Engineer: The target is a conserved protein from Sulfolobaceae, possibly just one domain of it. Where does this nanobody sit on it?

Target: MSSTEEKVLEKLDYRILEINNISRSADVSCIIITNRPPASEIIEDIKKTVNVLSVFSFLSTIKAKGKVKDFIELANKDYVKFIMLDEVLVKLEELM

Starting nanobody: EVQLVESGGGVVQPGRSLRLSCAASGFTSSRGIYHWVRQAPGKGLEWIGNIIYNGRAFYNPSLKSLVTISRDDSTNTLYLQMNSLRAEDTAIYYCARTDTPYGGGSSREYWGKGTLVTVSS

Here is the predicted structure of the unmutated complex.
Amino acid sequence: MSSTEEKVLEKLDYRILEINNISRSADVSCIIITNRPPASEIIEDIKKTVNVLSVFSFLSTIKAKGKVKDFIELANKDYVKFIMLDEVLVKLEELM
Amino acid sequence: EVQLVESGGGVVQPGRSLRLSCAASGFTSSRGIYHWVRQAPGKGLEWIGNIIYNGRAFYNPSLKSLVTISRDDSTNTLYLQMNSLRAEDTAIYYCARTDTPYGGGSSREYWGKGTLVTVSS
């Protein structure tokens, strides 16, 4: 495992990794913790990958939904500190 | 009723340390994210950092070496430890929470009233 992959895994809620093992295309909502209050440029960059639902800009947090695989890819961004699972939007029994 | 109450502010001399507290009550979910934010006179809000459900904290890089955020789940209390205080640390310090309720309820942000810290000789 490369040093980059280890750093990405440290940025992810373990439950995101568990869902990804079941289905990479599962629909989820997540809370993205940024390293500082996100400027509009960062918000627009996130929107290229996932659907932004709420921006708590003074609190360096963004709520978004999208595919679990896309949140894992988003963890590669330097401005992302952590991605926390908020909700699974598709029932897990439908994936198993 | 949800409530966030900051305490521990006051006048301190430069070079000293200070610990602020935030008592949280009325929240039904343990999965909320707690934050510290400050506002110096005549300045905008400055995000200090936050802490998640497992005690892991994330910091504004410019402040990382000066502050420590912790929580005590048994008392529902959030702490901000500040060291080597300087005049530029004079500010109103706010505790905030972003709620992440189960079942797809709306996420909300809640703010305390703030506690004033004045660093002055």

Analyst: Mostly on strands, where target I31, I33, F56, F82 and M84 offer hydrophobic surface, alongside loop residues F58 and L59 and charged K63, D86 and E87. Every structure, gain, loss and tie here is a computational estimate rather than a measurement. Numbering is sequential along each chain, with no antibody scheme.

Engineer: How does H35W+R56N+S107I fare?

Analyst: It comes out far behind the start in the prediction. Originally, binder H35 in CDR1 hydrogen-bonds to target L59's backbone, binder R56 to target E10's backbone, and binder S107 touches target F56. Tryptophan may be too bulky, but the candidate cannot be placed reliably, and no mutation is isolated.

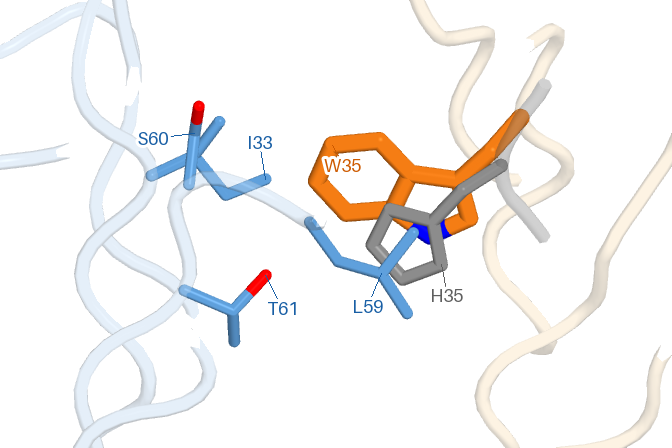
H35W near target I33, L59, S60 and T61, with the old side chain gray, the new orange and the target blue. These views use one predicted model apiece and draw its polar contacts as dashes; the discussion ignores those that don't recur across predictions.

Engineer: What about I52F+T98I+S107G?

Analyst: The prediction puts it behind. In the start, binder I52 in CDR2 rests against target F82, while CDR3's T98 and S107 meet target F56. The new pose is too uncertain to explain the loss.

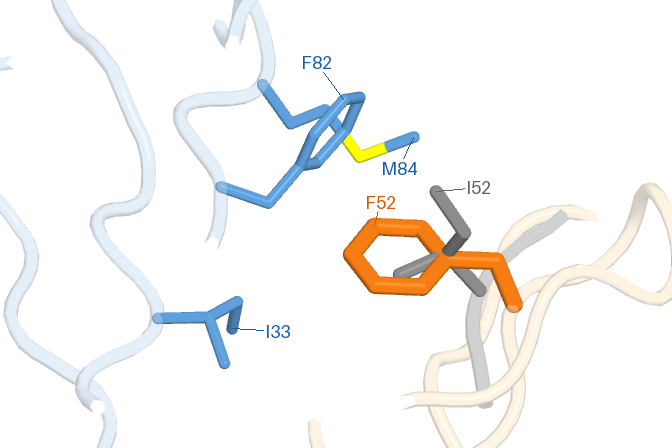
I52F near target I33, F82 and M84.

Engineer: And I52F alone?

Analyst: Also behind. The ring leaves target F82 for I31, I33 and M84, while binder I33 loses target M84 and binder H35 loses its backbone hydrogen bond. The chemistry suits the patch, but here the ring seems to disturb its neighbours.

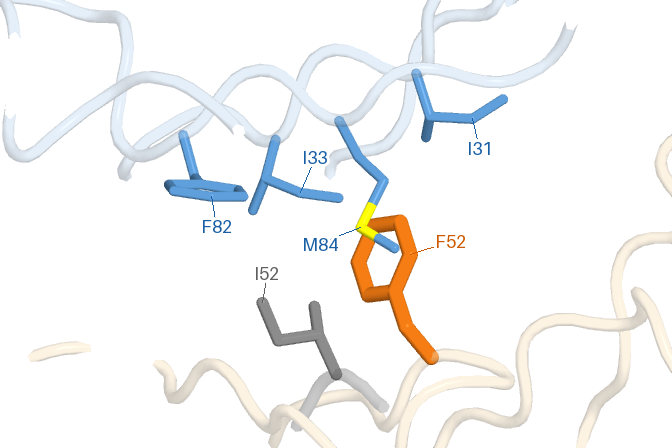
I52F with target I31, I33, F82 and M84.

Engineer: How about R31Y+H35Q+Y53K?

Analyst: That comes out behind. Binder Y31 replaces a like-charge encounter with target R15 by packing against R15 and M84, and binder Q35 keeps the backbone bond. However, binder 53 lets go of target M84, and binder W111 of target F58. Those losses may outweigh the gains.

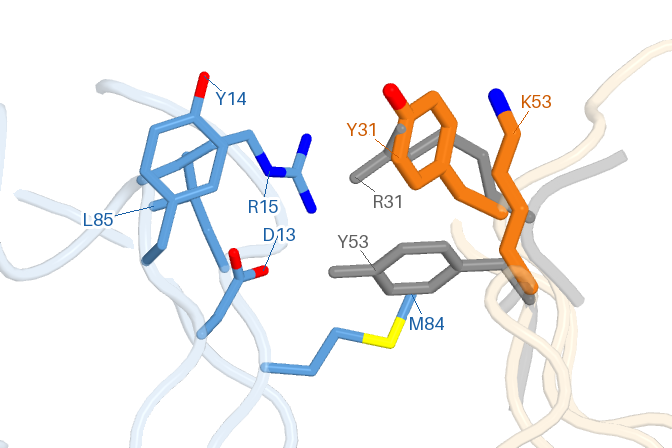
R31Y+Y53K near target D13, Y14, R15, M84 and L85.

Engineer: What does H35K+F58E+T100I do?

Analyst: It falls far behind, with no dependable pose. Binder H35 originally lies against target L59, binder F58 against target I33, K81 and F82, and binder T100 against target I31. Putting two charges into largely hydrophobic contacts is a plausible cost.

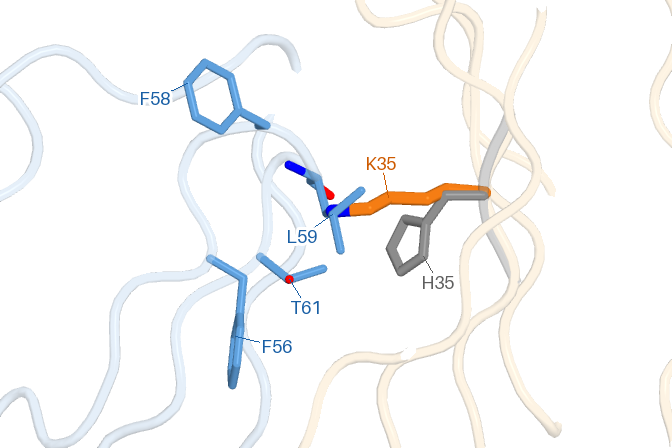
H35K, laid onto the earlier pose, near target F56, F58, L59 and T61.

Engineer: And binder I33F?

Analyst: Far behind in the prediction. This CDR1 isoleucine fits against target I31 and M84, and with phenylalanine the placement becomes uncertain. The space probably cannot take a larger, rigid ring, however hydrophobic.

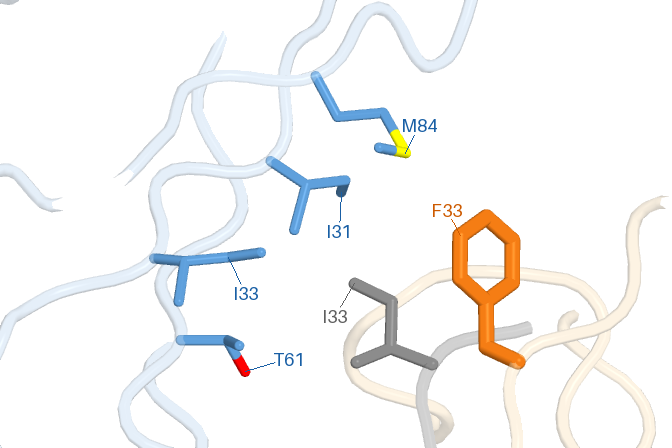
Binder I33F near target I31, I33, T61 and M84.

Engineer: What happens with S106P in CDR3?

Analyst: It comes out about level. Neither serine nor proline keeps a lasting contact with the target, so there seems little to gain or lose. The mutation is not kept.

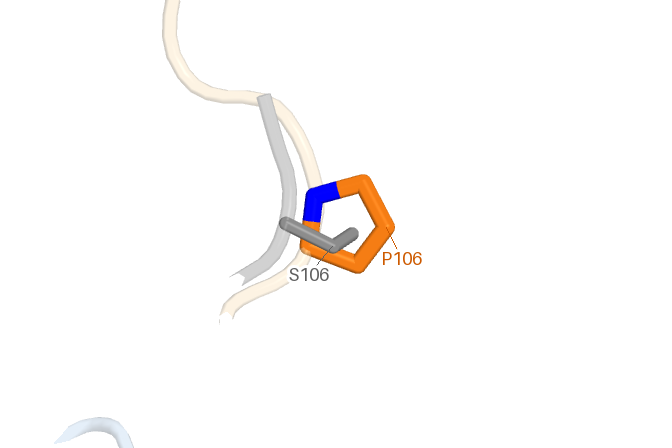
S106P, with no target residue close enough to draw.

Engineer: How does F58V+P101L+E109K compare?

Analyst: The prediction leaves it far behind, without a trustworthy pose. Valine removes the binder ring covering target I33, K81 and F82. In CDR3, P101 only grazes target D86, whereas E109 leans on target F56. Lost packing or the charge reversal could be responsible.

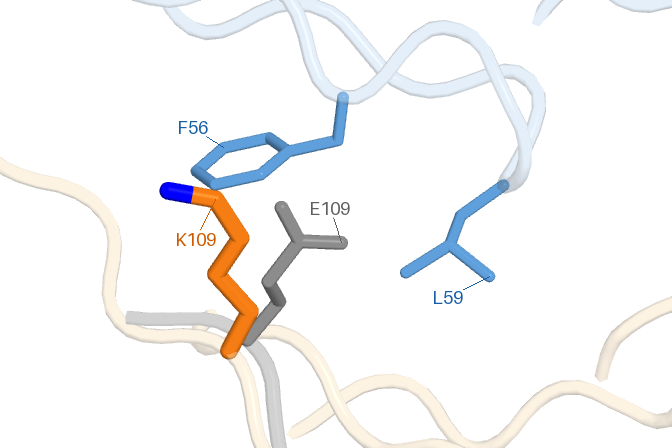
E109K, laid onto the earlier pose, near target F56 and L59.

Engineer: And R31K+F58R+P101M?

Analyst: Far behind, and again not reliably placed. Lysine retains the positive charge originally near target R15, and methionine replaces the proline beside target D86. Each candidate replacing binder F58 drops sharply, suggesting its ring matters, though none changes it alone.

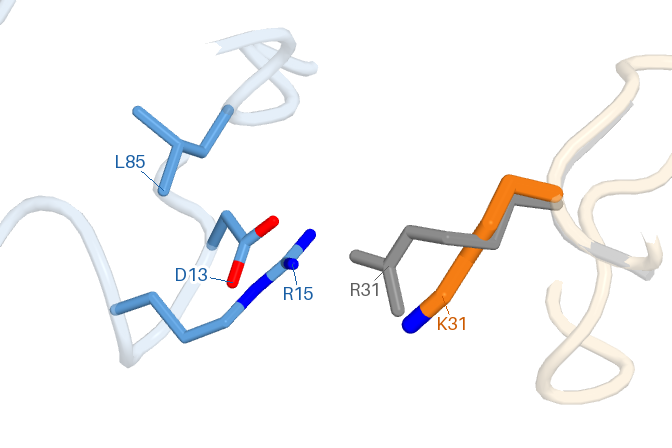
R31K, laid onto the earlier pose, near target D13, R15 and L85.

Engineer: What of I52V+R56H+G104Q?

Analyst: It comes out behind. Binder I52 and R56 both touch target F82 in the start, and binder G104's backbone bonds to target E87. Shorter side chains might lose reach, or glutamine might distort the loop, but the uncertain pose leaves this open.

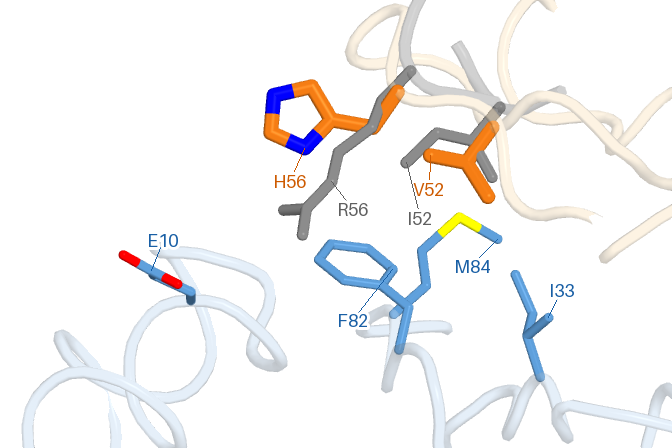
I52V+R56H near target E10, I33, F82 and M84.

Engineer: And R108Q?

Analyst: Roughly a tie, so the start remains the running best. Either side chain at this CDR3 position merely brushes target F56, suggesting the charge matters little.

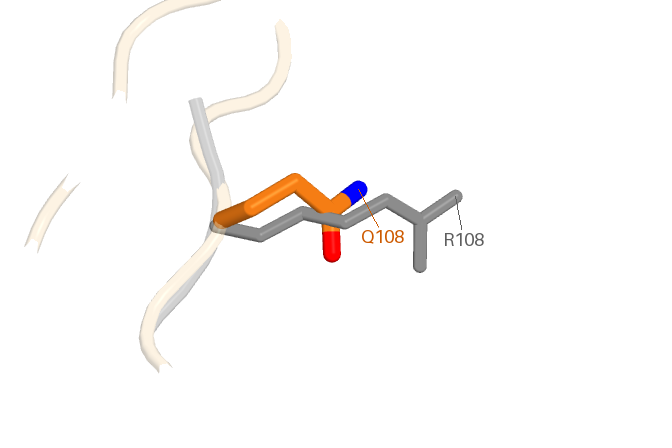
R108Q, with no target residue near enough to show.

Engineer: How does Y53P+T98I+S107A fare?

Analyst: It comes out ahead in the prediction and becomes the running best. Binder P53 retains target M84, while binder I98 extends from target F56 to L59 and T61. Binder A107 still touches target F56 and adds a backbone bond to target S54. Elsewhere, binder T100 gains a hydrogen bond to target D86, and binder R31 no longer sits near target R15. Isoleucine plausibly suits its greasy surroundings better than threonine, but the gain belongs to the combination.

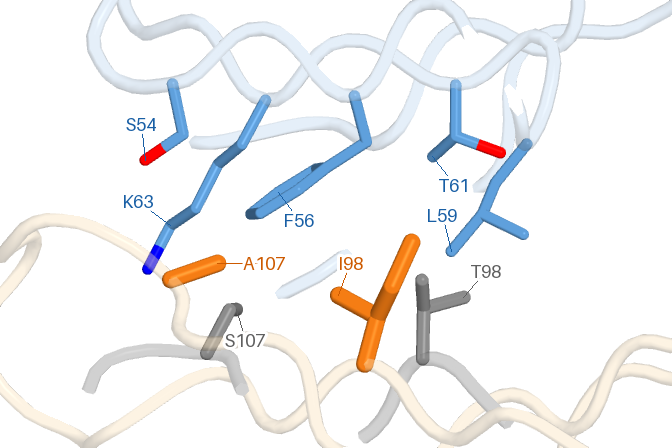
T98I+S107A near target S54, F56, L59, T61 and K63.

Engineer: What does I52F do on this background?

Analyst: Now it comes out ahead, and is carried forward. Binder I52 by this stage touches target M84, and phenylalanine adds target I31 and I33. Binder I33 again loses target M84, but binder H35's bond is not lost. Binder W47 takes over target I33 from binder F58, and binder Y102 gains target E87. The preceding mutations apparently let the interface accommodate the ring.

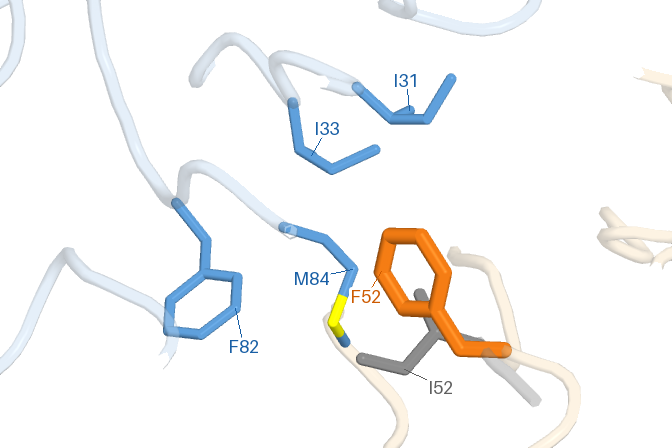
I52F beside target I31, I33, F82 and M84.

Engineer: And S106D?

Analyst: The prediction has it behind. In the running best, binder S106 now hydrogen-bonds to target L53's backbone, whereas aspartate only skims target L53, S54 and K63. Its charge may be costly to bring near the surface without a firm partner.

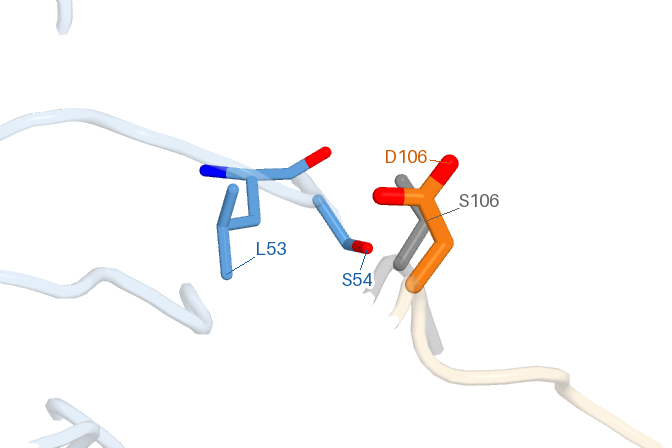
S106D near target L53 and S54.

Engineer: What about the reversion A107S?

Analyst: It comes out behind, so alanine itself helps here. Serine keeps the contacts with target S54 and F56 and even bonds to target K63. Yet binder T100 loses its packing against target K63 and D86, and its bond to D86. The hydroxyl may disrupt a more valuable arrangement nearby.

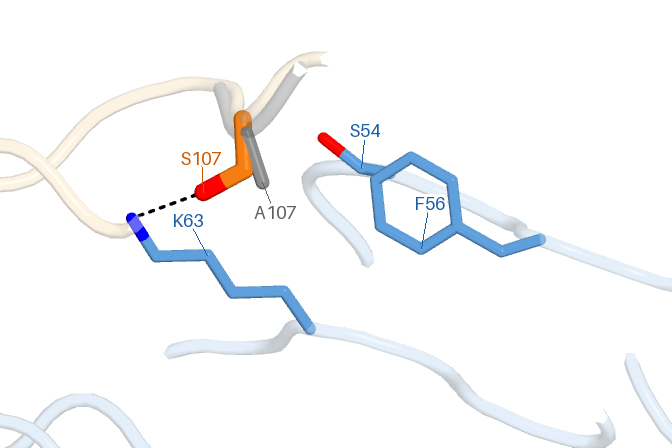
A107S near target S54, F56 and K63.

Engineer: How does S106P compare on this background?

Analyst: It moves ahead in the prediction and joins the running best. Like aspartate, proline gives up the bond to target L53 and only grazes L53, S54 and K63, so contacts do not explain the difference. Proline may steady the loop now that this stretch meets the target, which would also fit the earlier tie.

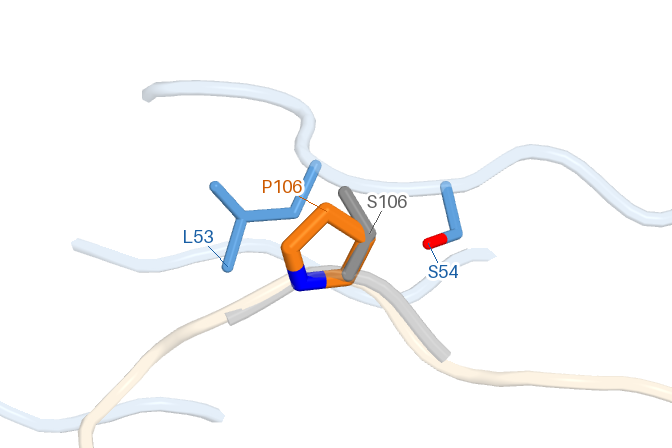
S106P near target L53 and S54.

Engineer: And N54P in CDR2?

Analyst: That comes out behind. Binder N54 has only a glancing contact with target M84, and proline holds none. So small a change explains little, and proline may instead strain this loop.

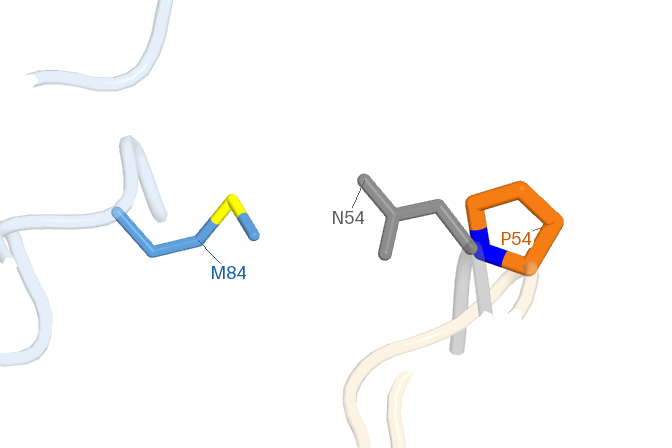
N54P near target M84.

Engineer: Which design is best overall?

Analyst: The one carrying I52F+Y53P+T98I+S106P+S107A, which comes out far ahead of the start, with a confidently predicted interface.

Final nanobody: EVQLVESGGGVVQPGRSLRLSCAASGFTSSRGIYHWVRQAPGKGLEWIGNIFPNGRAFYNPSLKSLVTISRDDSTNTLYLQMNSLRAEDTAIYYCARIDTPYGGGPAREYWGKGTLVTVSS

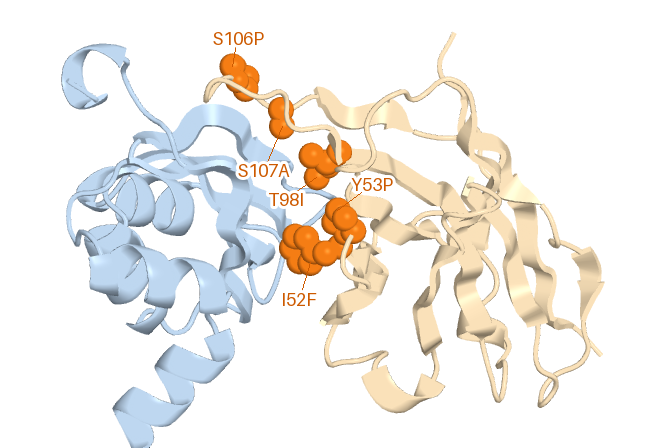
The final complex, with the target pale blue, the binder pale orange and side chains differing from the start as orange spheres.

Engineer: What does this target want from a binder?

Analyst: The predictions favor closely fitted hydrophobic cover on two patches. Over target I31, I33, F82 and M84, that means binder isoleucine at 33, an aromatic ring at 58, and phenylalanine at 52 once P53, I98 and A107 are present. Over target F56, F58 and L59, it means binder I98 and a small, nonpolar A107, supported by framework L45, W47 and W111.

Polar contacts complete the modelled fit. Binder H35 bonds to target L59's backbone, binder T100 to target K63 and D86, and binder R31 forms a salt bridge with target D86. Binder glycines 103 to 105 offer their backbones to target E87 and K63, with proline favored next door at 106.

The predictions disfavor phenylalanine at binder 33, proline at 54, aspartate at 106 and serine at 107. Less certainly, since those mutations come in groups, they also argue against bulk or charge at binder 35 and against removing the ring at binder 58.